The target is a DUF4258 domain-containing protein from Methanolobus, possibly just one domain of it: MGKSDLKHIQDMIIQDKFIVSDHARTRMFQRNVTTDELIKAVNNSSIIEEYPDDRPCPSVLLLGFVNNEAFHVVVADCTDHARIITVYYPAKDKWIENKIRVDDK

The starting binder is a nanobody: QVQLVESGGGSVQAGGSLRLSCAASGTIFFINRMGWFRQAPGKEREGVAALNTGDGKTYYADSVKGRFTVSLDNAKNTVYLQMNSLKPEDTALYYCAASEISFLYFKDEELYLYWGQGTQVTVSA

Backbone model:
């Protein structure tokens, strides 16, 4: 049960079965990203990394878009709800094509 | 809300050892990484070591690899930094930090939302 399913995550977000972590809430405020923009980004996204050992639930990194800018959303799949762990715009020096991680040394 | 309290700092001669502790309390269920940073006078703060609380994976700056060991006592919610073979250049104020995020670069301070007050380590020649 460690593998996350993008469709399931999206279904939970659409059904308003999600919460936003303290970290993600702070980051959304700092970047002027609304909840509606977050939902839209998740609905048109793809999984680019998986983190099966995250607690309390396994999580994934999604590549979506806010106002045509690449946007990263980390979402935990807690089975009966999703948890938005963090959000950010991928830095070009840390990501190739917004989806392939560059080693930091 | 997460509170972090460091202890164990002090003065030691080069070649000596110290063990730092960082006790975590509050809403720690969501913490996936605990890290140690340090700041020497006149320098920028730098990442030293980190530990993922989920899988136990550890990370070290090249300057401390092989000399420092980070570990976690889950029962006490306390992370430790064992510092061996200390050098004068290890002199700094050492901070404990915690993050809900385990998957980004461990030295990136912006990933750590919670910080302790710091504990001073001084290594004399």
């Amino acid at each position: 049960m460690g593998k996350s399913d993008l469709k399931h995550i999206q279904d939970m977000i659409i059904q308003d079965k999600f919460i936003v972590s303290d970290h993600a809430r702070t980051r959304m405020f700092q970047r002027n990203v609304t909840t509606d923009e977050l939902i839209k980004a998740v609905n048109n996204s793809s999984i680019i990394e998986e983190y099966p050992d995250d607690r309390p639930c396994p999580s994934v990194l999604l590549l979506g878009f806010v106002n045509n800018e690449a946007f990263h959303v980390v979402v935990a799949d807690c089975t009966d709800h999703a948890r938005i762990i963090t959000v950010y715009y991928p830095a070009k020096d840390k990501w190739i094509e917004n989806k392939i991680r560059v080693d930091d040394k | 809300q997460v509170q972090l309290v460091e202890s164990g700092g002090g003065s030691v001669q080069a070649g000596g050892s110290l063990r730092l502790s960082c006790a975590a309390s509050g809403t720690i269920f969501f913490i996936n990484r605990m890290g140690w940073f340090r700041q020497a006078p006149g320098k920028e703060r730098e990442g030293v070591a980190a530990l993922n609380t989920g899988d136990g994976k550890t990370y070290y700056a090249d300057s401390v690899k092989g000399r420092f060991t980070v570990s976690l006592d889950n029962a006490k919610n306390t992370v430790y930094l064992q510092m061996n073979s200390l050098k004068p250049e290890d002199t700094a104020l050492y901070y404990c930090a915690a993050s809900e995020i385990s998957f980004l670069y461990f030295k990136d301070e912006e990933l750590y939302l919670y910080w302790g007050q710091g504990t001073q380590v001084t290594v004399s020649a």

The site spans the target's helical H23 and R27, strand residues such as Y51, R83 and I85, and a loop from D53 to P56. The nanobody meets that loop largely through CDR1 and CDR2, while CDR3 reaches across the strands and helix. Numbering is sequential along each chain, with no antibody scheme, and substitutions are always in the nanobody. All structures and binding changes here are computed predictions, not measurements.

What does G54->L + L113->K do to the starting design? G54 in CDR2 grazes target R55, and L113 in CDR3 rests against target H23. Predicted affinity decreases sharply. No reliable pose emerges, so the cause is uncertain, but leucine may crowd the glycine's place or lysine may suit the histidine poorly.

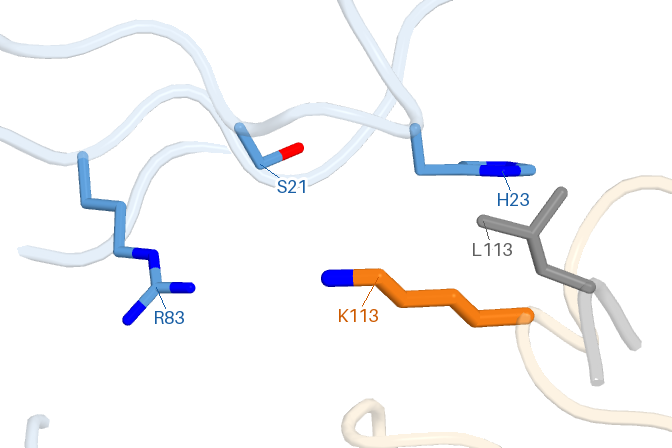
L113->K near target S21, H23 and R83, with the old side chain gray, the new one orange and target residues blue. In every panel, a dashed line is a polar contact in that particular model; the text counts only contacts that most of the models share.

How does S102->V + L104->A fare? In CDR3, S102 hydrogen-bonds to target D54, while L104 has no consistent partner. This candidate is expected to be a weaker binder than the start. Its placement is uncertain, though valine lacks the hydroxyl that suits an aspartate.

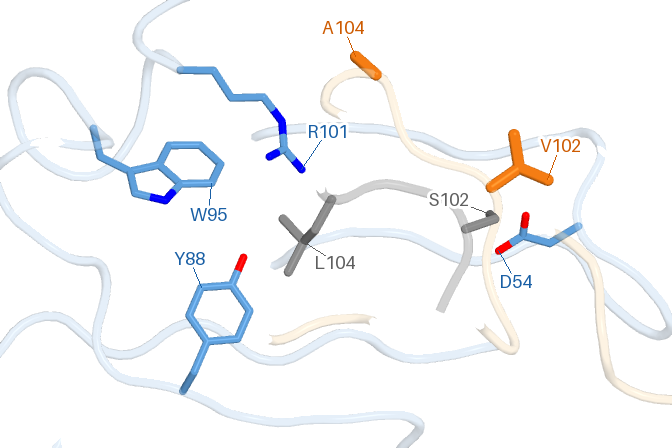
S102->V + L104->A with target D54, Y88, W95 and R101.

What about N32->W + F103->M? N32 in CDR1 lies against target R55 and hydrogen-bonds to its backbone, and F103 in CDR3 leans on target Y51. Predicted affinity decreases, and the complex cannot be modelled with confidence. Bulky tryptophan may be unable to reproduce the small amide's bond.

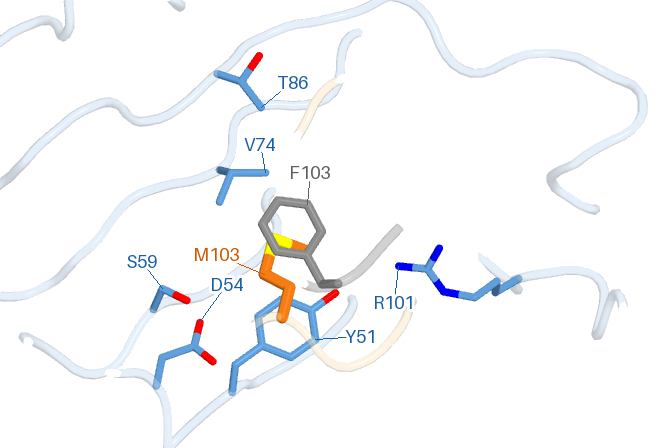
F103->M among target residues including Y51, V74 and T86.

What follows from I101->Y + F103->V? These CDR3 residues touch target I85 and Y51, respectively. A weaker binder is expected, again without a dependable pose. Tyrosine may be too large for the space beside target I85, but the two effects cannot be separated.

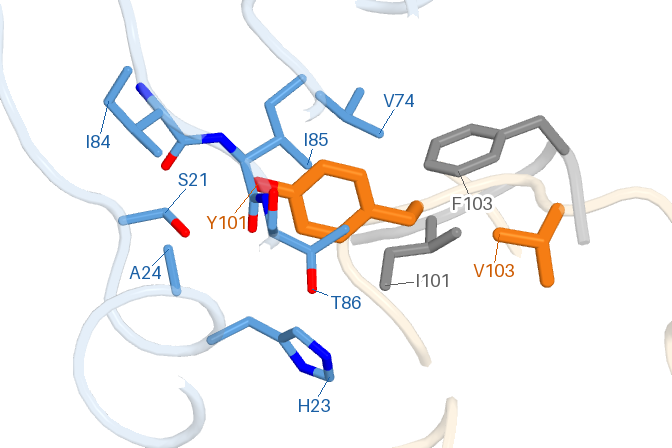
I101->Y + F103->V, laid onto the earlier design's pose, near target H23, V74 and I85.

How does E100->A + L104->F + L113->D compare with the start? E100 in CDR3 forms a salt bridge with target R83, L104 has no regular contact, and L113 meets target H23. Predicted affinity decreases greatly. The pose is unresolved, and giving up the charge pair is one plausible contributor.

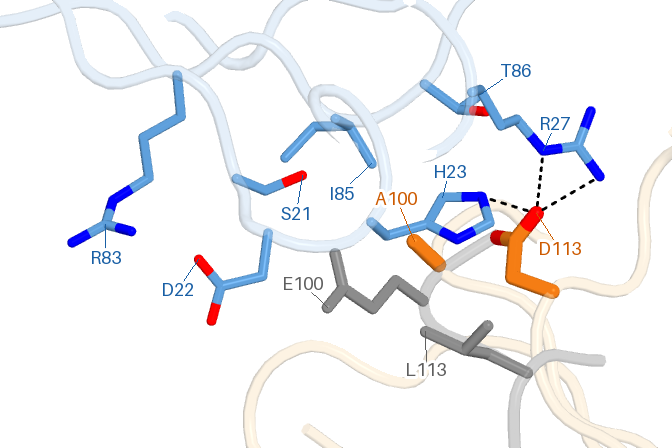
L113->D + E100->A near target H23, R27, R83 and I85.

What happens with E100->W + F103->M? The original residues pair with target R83 and rest on target Y51, respectively. The candidate is expected to be a weaker binder. No trustworthy structure shows why, although tryptophan cannot offset the arginine's charge as glutamate does.

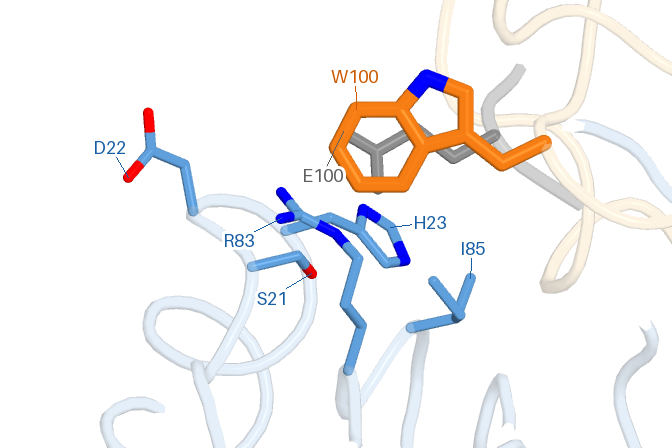
E100->W beside target H23, R83 and I85.

Where does S102->G + L111->K lead? S102 bonds to target D54, and L111, also in CDR3, makes no lasting contact. There is a large decrease in predicted affinity, with no settled pose. Glycine removes the hydroxyl and may loosen the loop, while lysine could be unwelcome near target R27.

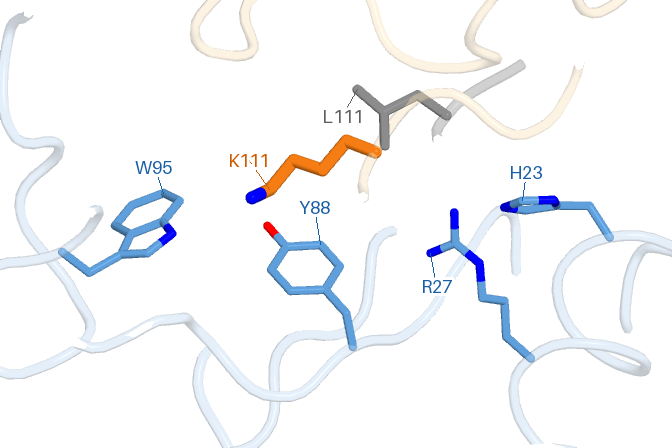
L111->K near target H23, R27, Y88 and W95.

What is the effect of F103->Y + E110->V? F103 sits against target Y51, and the backbone of E110 in CDR3 hydrogen-bonds to target R27. Predicted affinity decreases, and the binding geometry is unclear. Valine could keep a backbone bond, so the cost may lie in losing an acid near arginine, or in the added hydroxyl at 103.

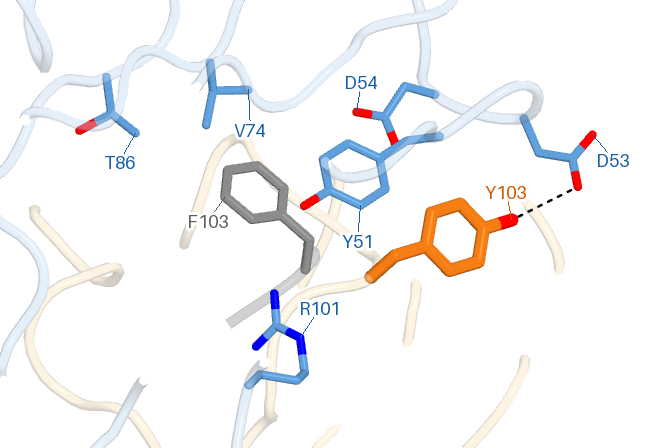
F103->Y with target Y51, D54, V74 and R101.

What comes of I101->V + L113->A? I101 contacts target I85, and L113 contacts target H23. This candidate is expected to be a stronger binder and becomes the best design so far. V101 touches target Y51 and V74 as well as I85, and A113 still reaches target H23, though nanobody N32 loses its packing against target R55. The smaller side chains may let CDR3 settle more snugly, but neither can be credited alone.

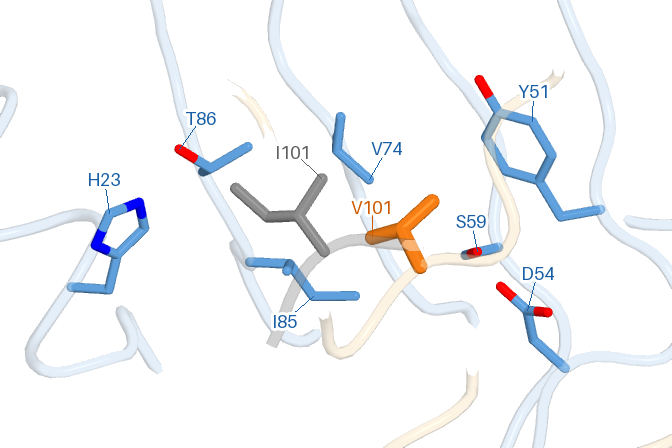
I101->V among target residues including Y51, V74 and I85.

What does F30->R + L111->M do on that background? F30 in CDR1 rests on target P56, and L111 now lies against target Y88. Predicted affinity increases, and both substitutions are carried forward. R30 touches target P56 and R83, despite sharing the latter's positive charge, while M111 meets target V74 as well as Y88. Flexible methionine may fit this hydrophobic patch better, though its share of the gain is unknown.

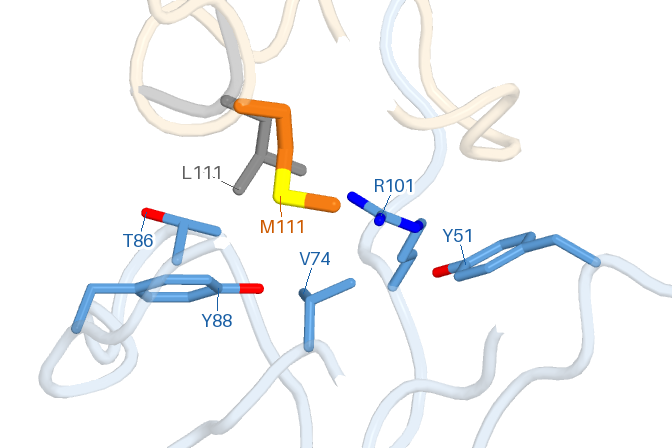
L111->M near target Y51, V74 and Y88.

How does G54->Y + V101->L + E110->Y fare? G54 brushes target R55, and V101 sits among target Y51, V74 and I85. E110 keeps its backbone bond to target R27, and here also forms salt bridges with target R27 and R31 and touches Y88. A much weaker binder is expected. No credible pose is found, but lost charge pairing and added bulk are both possible causes.

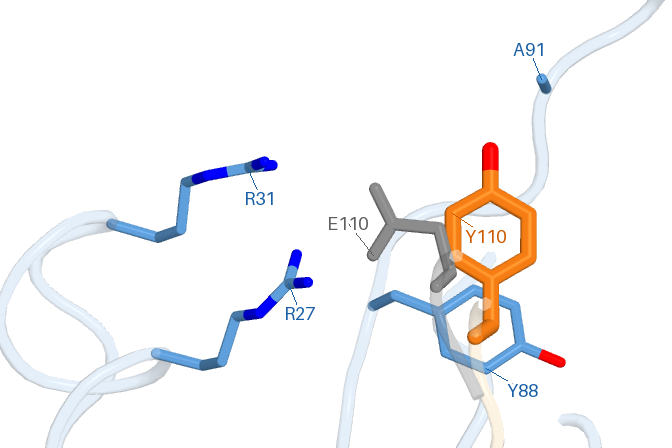
E110->Y with target R27, R31, Y88 and A91.

And N32->R + F103->W + E110->M? N32 touches target D54 and bonds to the backbone of target R55, F103 meets target Y51, and E110 pairs with target R27 and R31. Predicted affinity decreases steeply, leaving the pose in doubt. Methionine cannot form salt bridges, and the new arginine may be repelled by target R55.

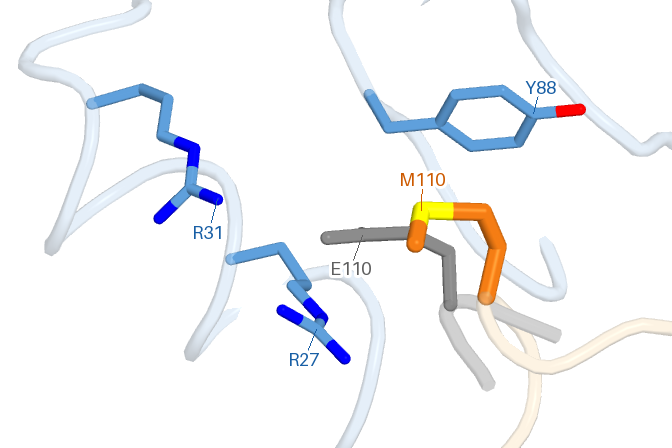
E110->M beside target R27, R31 and Y88.

What results from F29->Y + F103->S + L104->K? F29 in CDR1 rests on target P56, F103 on target Y51, and L104, in this design, on target E49. Predicted affinity increases, making this the best design so far. Y29 and S103 keep their predecessors' partners, K104 only skims target D104, and nanobody M111 gains contact with target L61. A smaller residue at 103 may leave room for the methionine, and lysine may suit the acidic surroundings, but neither idea is tested alone.

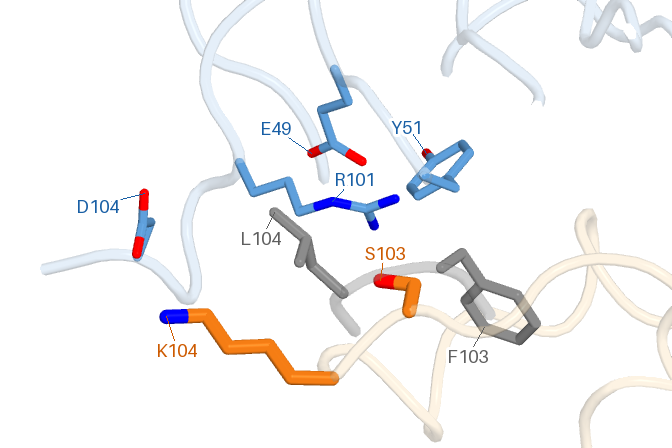
F103->S + L104->K near target E49, Y51, R101 and D104.

What does S103->F + M111->L + A113->D bring? S103 touches target Y51, M111 spans target L61, V74 and Y88, and A113 meets target H23. The candidate is expected to be a weaker binder. F103 adds contact with target V74, D113 hydrogen-bonds to target H23, and nanobody E110 regains its bridge to target R31. However, L111 retains only target Y88, nanobody Y105 loses its hydrogen bond to target D104, and nanobody D108 loses its bridge to target R101. These losses apparently outweigh the gains.

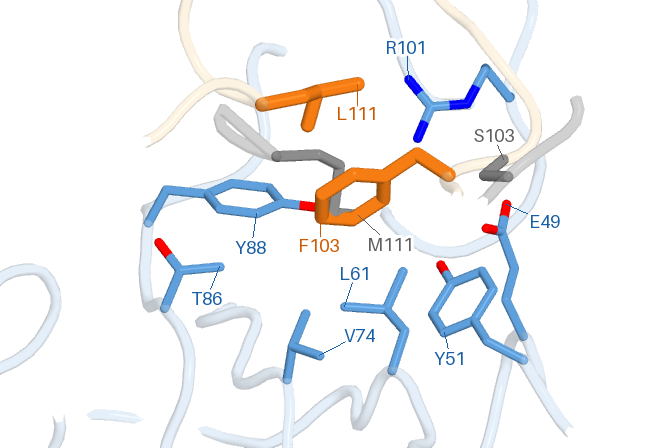
S103->F + M111->L with target Y51, L61, V74 and Y88.

How does S102->F + Y105->D compare? S102 bonds to target D54 through both backbone and side chain, while Y105 in CDR3 lies against target R101 and D104 and hydrogen-bonds to the latter. Predicted affinity decreases markedly. F102 presses on target D53 and D54 but keeps only the backbone bond, and D105 still touches target R101 but sits close to the acidic target D104. Lost hydrogen bonds and charge repulsion probably both matter.

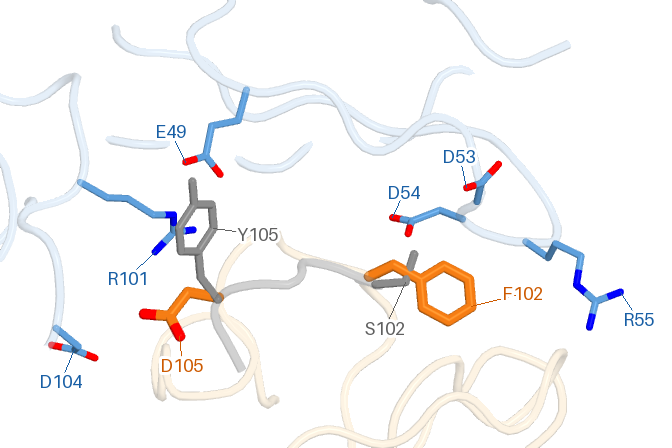
Y105->D + S102->F near target D53, D54, R101 and D104.

What happens with V101->L + E109->D? V101 now rests on target Y51, and E109 in CDR3 hardly reaches target R27. A far weaker binder is expected. L101 contacts target V74 and I85 instead of Y51, and D109 forms a salt bridge with target K94. Meanwhile, nanobody R30, N32 and M111 lose packing against target P56, D54 and L61, respectively. This suggests a shift in the whole fit that the new bridge cannot repay.

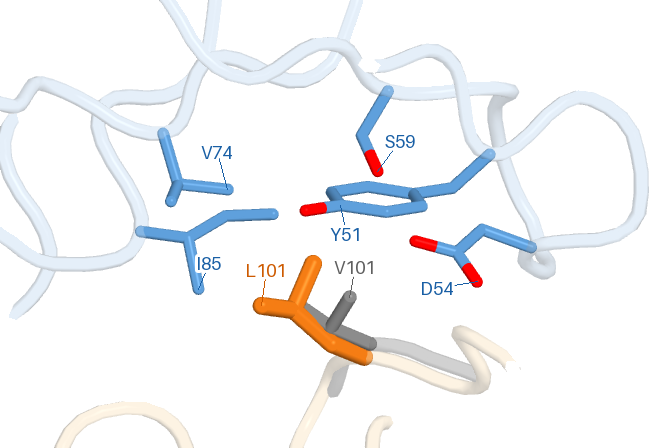
V101->L among target Y51, V74 and I85.

What about E100->P + Y112->F? E100 pairs with target R83 and touches I85, while Y112 in CDR3 only grazes target H23 and R27. Predicted affinity decreases. P100 keeps the contact with target I85 but has no salt bridge, F112 remains marginal, and nanobody Y29 slips off target P56. The missing charge pair is a likely cause, in keeping with the alanine and tryptophan candidates.

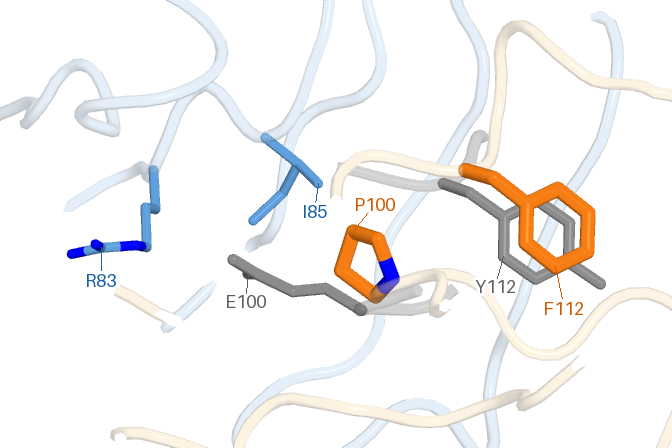
E100->P + Y112->F with target R83 and I85.

Where does E110->R + Y112->F lead? E110 holds target R27 by a backbone bond and a salt bridge and lies against target Y88, while Y112 sits at the edge of the interface. This candidate is expected to be a much weaker binder. R110 keeps only target Y88, F112 has no stable partner, and nanobody Y29 and Y105 lose contact with target P56 and D104, respectively. Reversing the charge beside target R27 probably disturbs the loop.

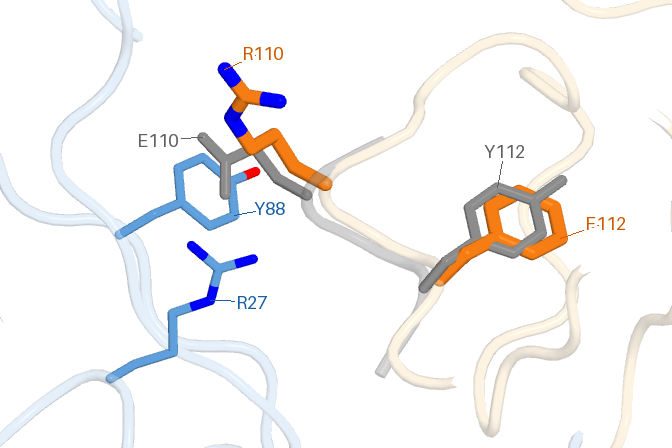
E110->R + Y112->F with target R27 and Y88.

The best design overall carries F29->Y + F30->R + I101->V + F103->S + L104->K + L111->M + L113->A. Its interface is modelled with confidence, and it is expected to be a much stronger binder than the start: QVQLVESGGGSVQAGGSLRLSCAASGTIYRINRMGWFRQAPGKEREGVAALNTGDGKTYYADSVKGRFTVSLDNAKNTVYLQMNSLKPEDTALYYCAASEVSSKYFKDEEMYAYWGQGTQVTVSA

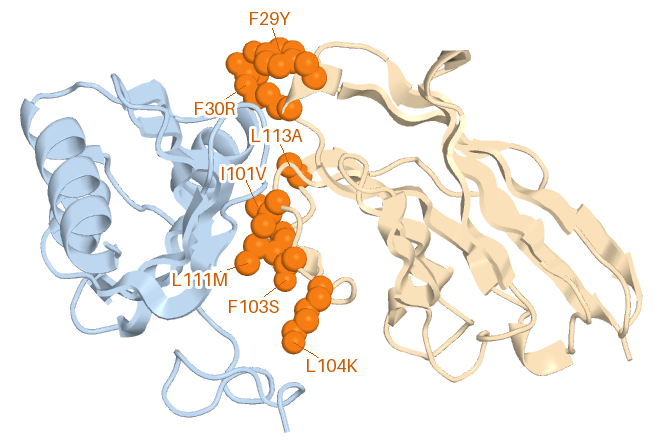
The whole final complex, with the target pale blue, the binder pale orange and side chains that differ from the start as orange spheres.

Since the substitutions come in groups, the preferences at single positions are inferences. The predictions favor a CDR3 that offers acids to the target's arginines: E100 to R83, E110 to R27 and D108 to R101. They also favor hydroxyls facing its aspartates, with nanobody S102 at target D54 and nanobody Y105 at target D104. In CDR1, Y29 and R30 cover target P56, and the small amide of N32 bonds to the backbone of target R55.

Around the target's strands and helix, fit appears to matter more than bulk. The predictions favor compact V101 and S103 against target Y51, flexible M111 across target L61, V74 and Y88, and small A113 at target H23. They disfavor removing the acids at nanobody positions 100 and 110, replacing N32, S102 or Y105, enlarging G54 or V101, and putting a charge at 113. A new hydrogen bond or salt bridge is not enough to raise predicted affinity in the candidates that give up established contacts elsewhere.